# Nanobody Mutants Against an SCP2 Domain-Containing Protein

Target, SCP2 domain-containing protein from a Gammaproteobacteria bacterium: MSASERKVAFASPEWVEIATEALEKLVAEHGEEGTAYSVCEAFVDGPAEFADEDGFAAWHFYVDGKNVRVSTGRESNVDIWLQGTYELALSGARVVYTPELLAEWEKNPPKRPDDANMKVEGDVKTLPTYLSELHNILAVQTA

Starting nanobody, the first working design, numbered straight along the chain: EVQLVESGGGVVQPGGSLRLSCVASRINVANNPIAWYRQTPGNQRDWLATILGLFIKLYADSVKGRFTVSRDNAKNTVYLQMNSLRPEDTALYYCRDYYTDYWGQGTLVTVSS

Co-folded model of the target and the binder:
């Protein structure tokens, strides 16, 4: 049951601490020497409690081999910039994607969100495959 | 109108490989959940793999480890790499955009000993 009960606001400083732990674990297990990458996720219209002066709730990280460095806030000097509207991103950020959910989508297809603030800069294909596991790990603890 | 066009099917021996392509128009595969299914005559479509978000990939247990989904945003194309093919993989393969509930026409894969 863990319901661990610990759910934290998406992209808040506490959430970023949880994301750091998850990322460190994935990188420790799967990271490869000689491989380096960096990512920033920035969300427009973030909650005033932790958004910056322009309204962004954001975090960014650098991985070099098995070394991880994570910070809150926006950073444009990264390989990959991922941007969206906070509330729209939140609706997906707390969803655990499972075969059962996809079977439900077969019967009741979801409506497509329209996010005018969506941006992807950089070549996402350069990110290592193990990062694909990060979303579900974090979704369990995201509110 | 949204269109999804599958290609890459063919005849292959057991143990062989094929790569299927799903070329999309009027949707952006980078942002839409795209899935692969297959169907044999008289049966419902079986889900195989889904790619969604920037890098989330999910697989049915029956193909995990043998099939890999990927995409090329510049070509607006989603791929299904199928390795270690078995006779039971013989089917008509479809891709699907979950948001618009559109199905492609399918591409036939025959794995024959």

All structures and binding outcomes here are computed, not measured, however plausible they look.

1. For binding to the target, is the L58D mutant, with its replacement in CDR2, an upgrade or a downgrade?

Prediction: A downgrade, and a large one; the working design keeps L58. There, the binder's L58 packs against the target's Y97 and L102. The model can't place the mutant reliably, so D58's own contacts are unknown. A likely reason is that aspartate brings a negative charge to a spot where leucine was making nonpolar contact.

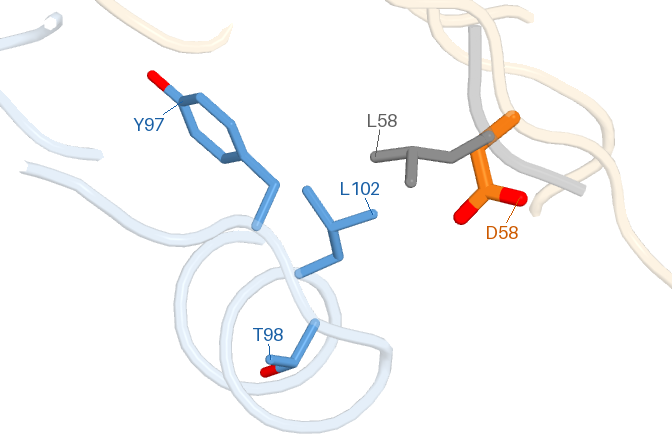
L58D in close-up, with the old side chain gray, the new one orange and the target's Y97, T98 and L102 blue. Here and below, any dashes link polar atoms that lie close in one sampled model; the text goes by what most predictions agree on, which may be fewer bonds.

2. What's the verdict on Y98D, a replacement in CDR3?

Prediction: Unfavourable, with far weaker binding expected, so Y98 stays. In the working design this tyrosine lies against the target's L102 and W105. No dependable pose comes out for the mutant, which leaves its new contacts unread. Aspartate is smaller, charged and has no ring, so it probably can't replace the broad contact tyrosine makes with these two residues.

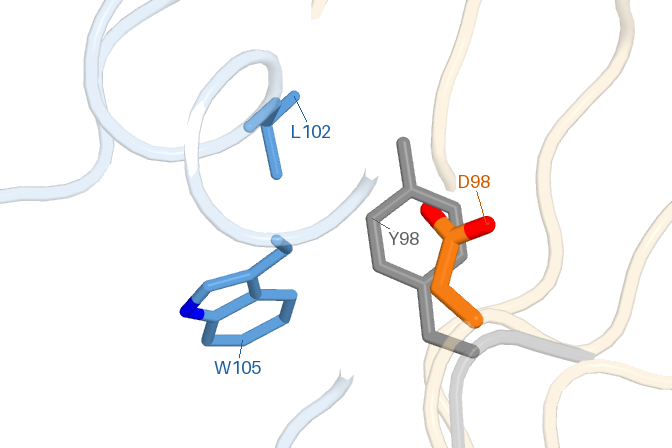
Y98D laid onto the earlier design's pose, beside the target's L102 and W105.

3. Is the I56P mutant, changed in CDR2, going to bind the target worse?

Prediction: Yes, much worse, and I56 is kept. The isoleucine packs against the target's Y97 and H135. What proline does in its place can't be said, because the modelled complex is too uncertain. Proline is nonpolar too, so polarity is not the issue; its rigid ring restricts the backbone, which may disturb how the loop sits.

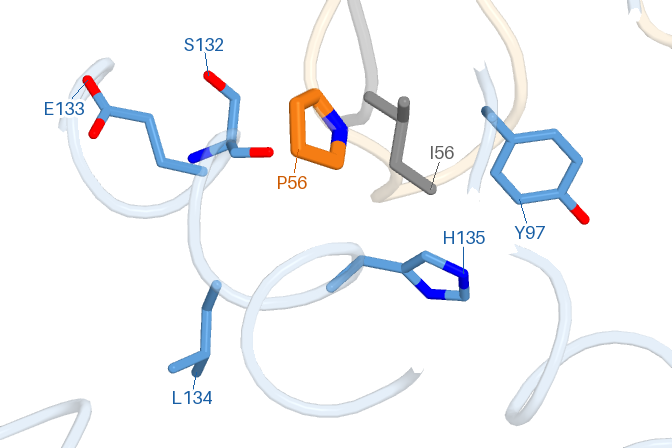
I56P laid onto the earlier design's pose, with the target's Y97, S132, E133, L134 and H135.

4. For binding to the target, is the Y98L mutant, another CDR3 replacement at this position, an upgrade or a downgrade?

Prediction: A downgrade, again a large one, so the working design is unchanged. Y98 still has its contacts with the target's L102 and W105 to lose, and the leucine version yields no pose worth trusting. Leucine is nonpolar and uncharged, so charge alone can't account for the poor results here. The loss of the aromatic ring, which could lie against W105, is a plausible cause.

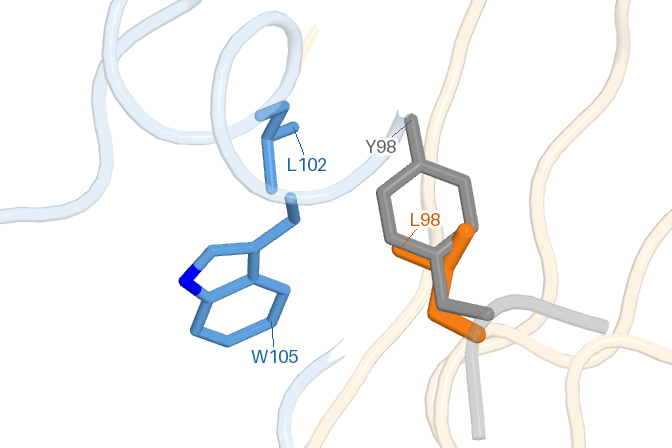
Y98L in close-up, with the target's L102 and W105.

5. What's the verdict on L58E, back in CDR2?

Prediction: Unfavourable, with binding expected to be far weaker; L58 remains. The leucine's packing on the target's Y97 and L102 is again what is at stake, and the model again fails to settle on a reliable complex. Glutamate is longer than aspartate but carries the same negative charge, so the extra reach doesn't appear to rescue an acid at this nonpolar contact.

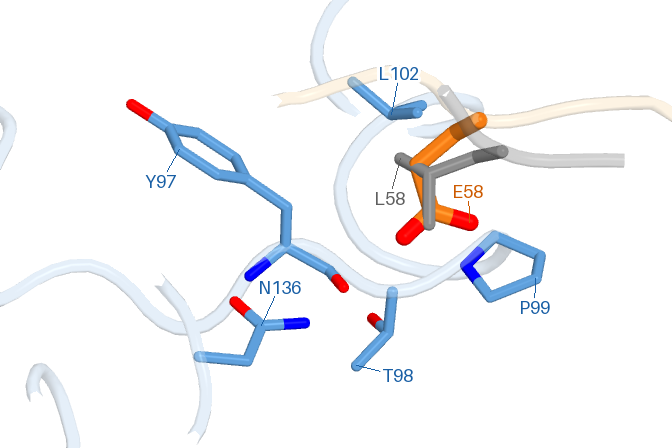
L58E in close-up, with the target's Y97, T98, P99, L102 and N136.

6. Is the Y99D mutant, changed in CDR3, going to bind the target worse?

Prediction: Yes, worse, though not by the widest margin seen so far, and Y99 stays. It packs against the target's P110, R112 and P113. The mutant's own contacts are unclear for want of a firm pose. An acid near R112 might sound attractive, but any gain in charge pairing probably doesn't repay the loss of tyrosine's large aromatic surface.

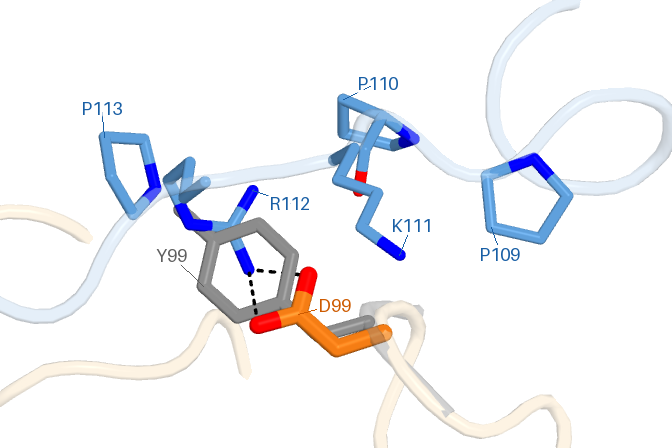
Y99D in close-up, with the target's P109, P110, K111, R112 and P113.

7. For binding to the target, is the N32S mutant, with its replacement in CDR1, an upgrade or a downgrade?

Prediction: An upgrade, and S32 is carried forward into the working design. N32 has only a marginal contact with the target's R112, whereas S32 forms a hydrogen bond to it. Elsewhere, the binder's D97 gains a salt bridge with the same arginine, and L58 now packs on the target's T98. The better polar pairing with R112 probably contributes to the predicted gain.

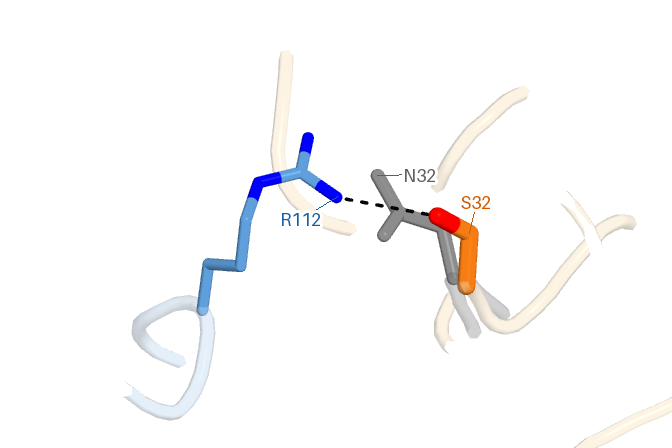
N32S in close-up, with the target's R112.

8. What's the verdict on F55Q, a replacement in CDR2?

Prediction: Unfavourable, with much weaker binding expected, so F55 is retained. By now the phenylalanine packs against the target's L127, L131 and S132. The glutamine mutant has no well-defined modelled interface to compare. Glutamine is polar and lacks a ring, so it is likely a poor substitute beside two leucines.

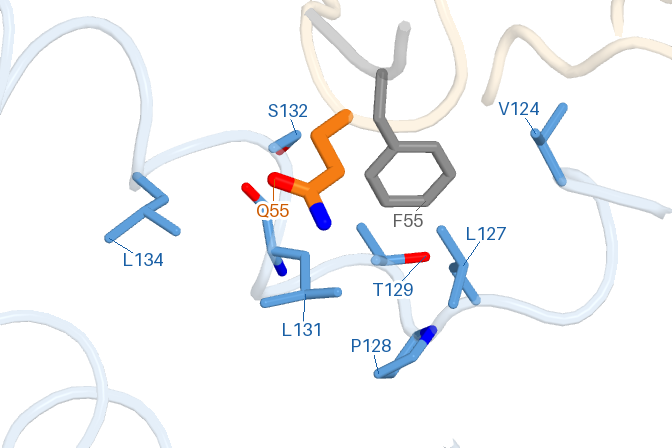
F55Q laid onto the earlier design's pose, with the target's V124, L127, P128, T129, L131, S132 and L134.

9. Is the R96Q mutant, changed at the start of CDR3, going to bind the target worse?

Prediction: Yes, far worse, and R96 is kept. This is surprising from the contacts alone, since R96 does little more than graze the target's E106, and the mutant's pose is too doubtful to help. Glutamine removes a positive charge near the acidic E106, which may matter, but so slight a contact doesn't explain so large a drop.

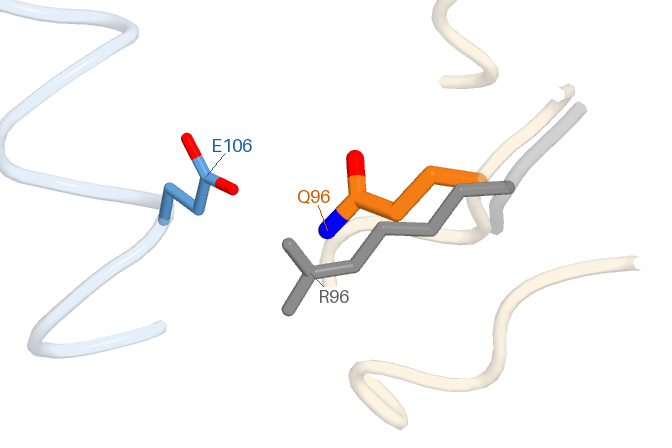
R96Q in close-up, with the target's E106.

10. For binding to the target, is the S32G mutant, in CDR1, an upgrade or a downgrade?

Prediction: A downgrade, so S32 stays in the working design. Glycine has no side chain to keep the hydrogen bond with the target's R112, and only a faint contact is left. Two gains appear elsewhere: the binder's D72 forms a salt bridge with K125, and R96 bonds to the backbone of E106. But W47 loses its packing on L102, and L52 loses W105. The missing serine hydroxyl is a likely part of the cost.

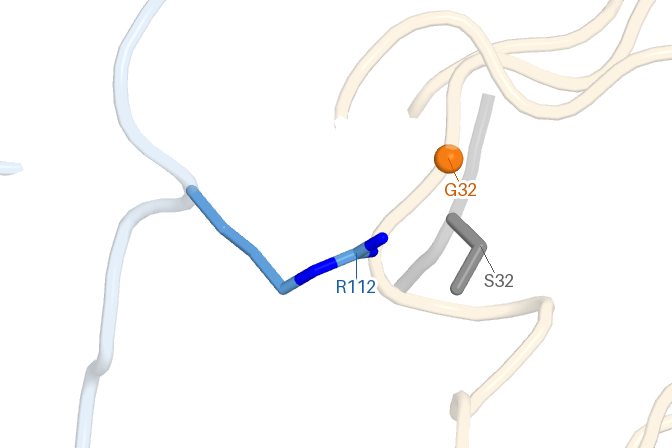
S32G in close-up, with the target's R112.

11. What's the verdict on K57R, a replacement in CDR2?

Prediction: Favourable: binding is expected to improve, and R57 joins the working design. Locally little changes, as both lysine and arginine pack on the target's S132 and both are positively charged. Around it, A30 gains V120, L54 gains I80 and F55 gains F61, while L52 loses W105, F55 loses S132 and D72 loses K125. With contacts moving both ways, the source of the gain isn't clear.

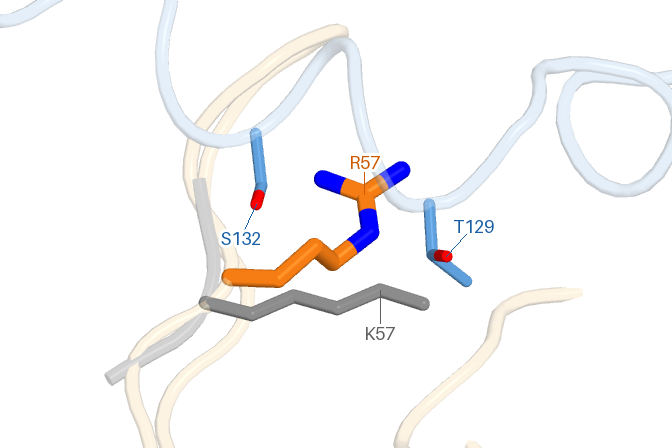
K57R in close-up, with the target's T129 and S132.

12. Is the F55Y mutant, changed in CDR2, going to bind the target worse?

Prediction: No, better, and Y55 is carried forward. F55 packs on the target's F61 and L131. Y55 keeps L131, adds packing on L127 and E41, and hydrogen-bonds to E41; its backbone also bonds with S132. Nearby, N31 gains a bond to the backbone of M118, L54 packs on V120 and I56 packs on S132, though R57 gives up its packing there. Tyrosine keeps the aromatic ring and adds a hydroxyl, which probably suits a site offering both nonpolar residues and an acid.

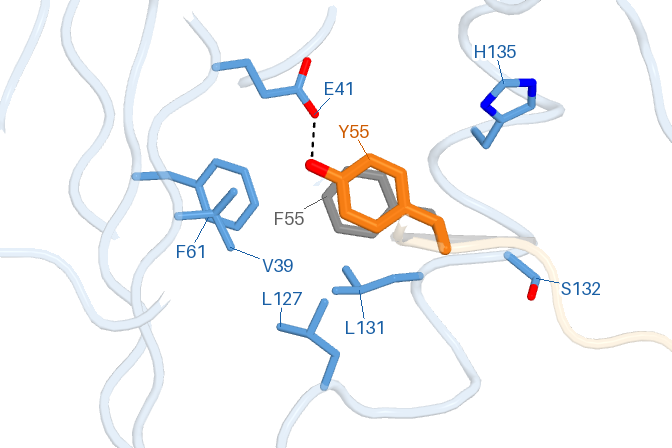
F55Y in close-up, with the target's V39, E41, F61, L127, L131, S132 and H135.

13. For binding to the target, is the I56Q mutant, in CDR2, an upgrade or a downgrade?

Prediction: A downgrade, so I56 remains. Isoleucine packs on the target's Y97, S132 and H135; glutamine holds on to Y97 and H135 but loses S132. The backbone hydrogen bonds from Y55 and R57 to S132 disappear as well, while Y98 picks up packing on E106. Swapping a nonpolar side chain for a polar one probably weakens the fit here.

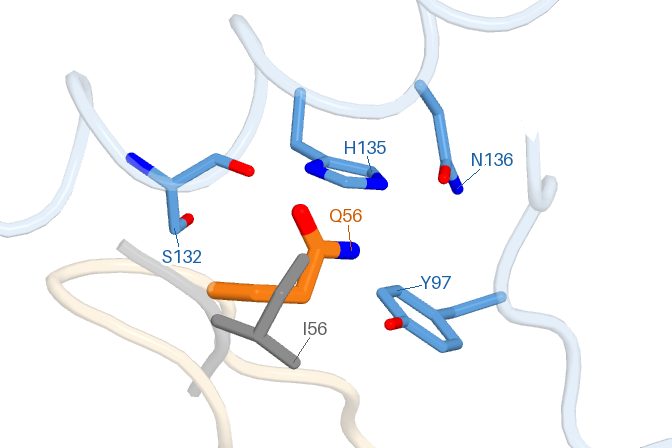
I56Q in close-up, with the target's Y97, S132, H135 and N136.

14. What's the verdict on Y98W, in CDR3?

Prediction: Unfavourable, with far weaker binding expected; Y98 stays. Tryptophan still packs on the target's L102 and W105, just as tyrosine does, so the direct contacts don't explain the drop. The losses are next door: N31 from M118, P33 from W105 and T50 from L102. Tryptophan's greater bulk may push these neighbours out of place.

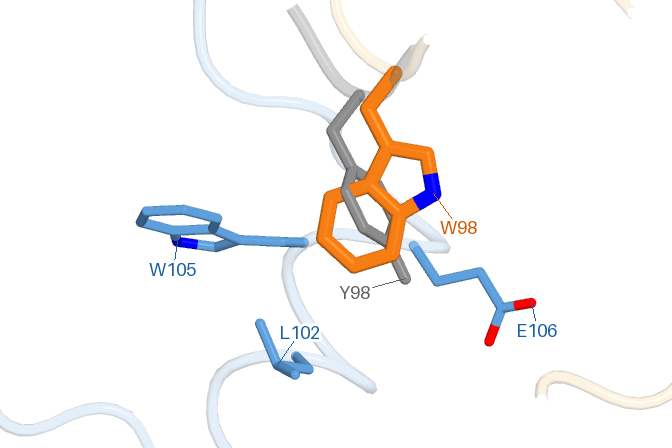
Y98W in close-up, with the target's L102, W105 and E106.

15. Is the Y99A mutant, changed in CDR3, going to bind the target worse?

Prediction: Yes, far worse, and Y99 is retained. The tyrosine now packs on the target's P110, K111, R112 and P113. Alanine's contacts can't be read from an unreliable pose, but its small side chain has no ring and can't cover the same surface, which is the probable reason.

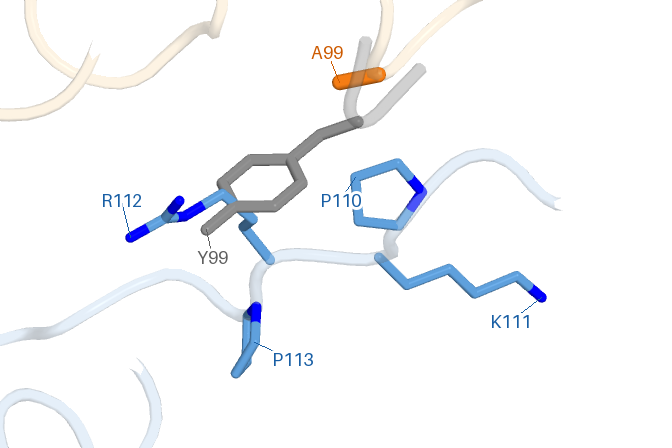
Y99A in close-up, with the target's P110, K111, R112 and P113.

16. For binding to the target, is the L52I mutant, with its replacement in CDR2, an upgrade or a downgrade?

Prediction: An upgrade, and I52 enters the working design. L52 packs on the target's Y97 alone, while I52 packs on both Y97 and W105. Leucine and isoleucine are equally nonpolar and alike in size, so the branched shape of isoleucine probably fits better between these residues.

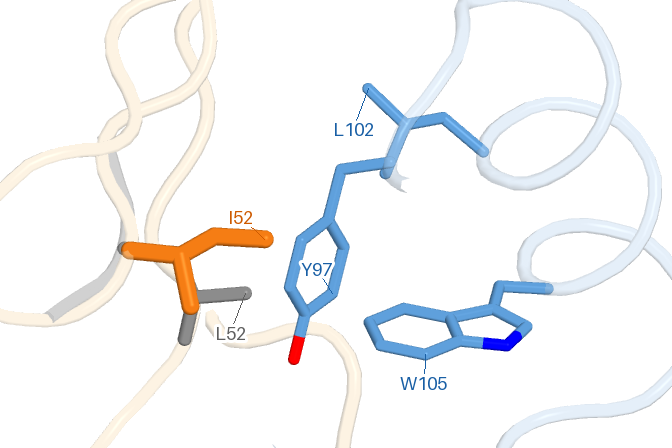
L52I in close-up, with the target's Y97, L102 and W105.

The best design overall carries N32S, K57R, F55Y and L52I, and is predicted to bind far better than the start: EVQLVESGGGVVQPGGSLRLSCVASRINVANSPIAWYRQTPGNQRDWLATIIGLYIRLYADSVKGRFTVSRDNAKNTVYLQMNSLRPEDTALYYCRDYYTDYWGQGTLVTVSS

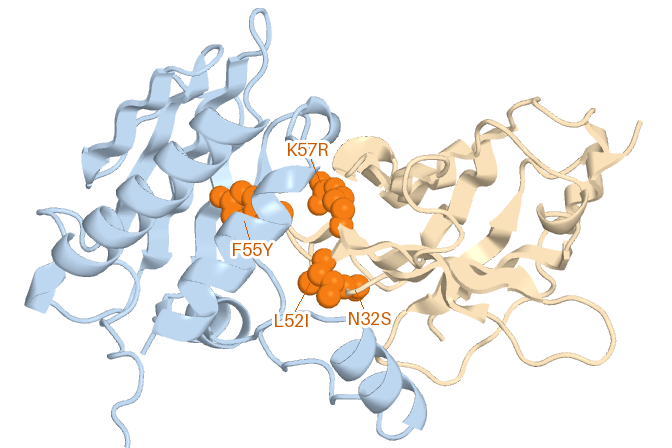
The whole final complex, with the target pale blue, the binder pale orange and the side chains that differ from the start as orange spheres.

What does this target want from a binder? The predictions favor a mostly nonpolar, aromatic face with a few well-placed polar groups.

In CDR3, they favor tyrosine at 98, against L102 and W105: an acid, a leucine and a tryptophan all do far worse. Position 99 also favors tyrosine, over the P110 to P113 stretch, where aspartate and alanine both lose.

In CDR2, position 55 favors an aromatic residue, best as tyrosine, which reaches E41 as well as L127 and L131; glutamine fails. Position 56 favors isoleucine over proline or glutamine, and 52 favors isoleucine over leucine. Position 58 favors leucine over either acid. Arginine edges out lysine at 57, for reasons the contacts leave open.

In CDR1, serine at 32 is favored over asparagine or glycine, in keeping with its bond to R112. The binder's D97 also pairs with that arginine, though it was never varied. R96 is best left alone, even if its role is unclear.

The predictions advise against acids at the nonpolar contacts, against trimming the CDR3 tyrosines, and against assuming that a bigger ring is a better one.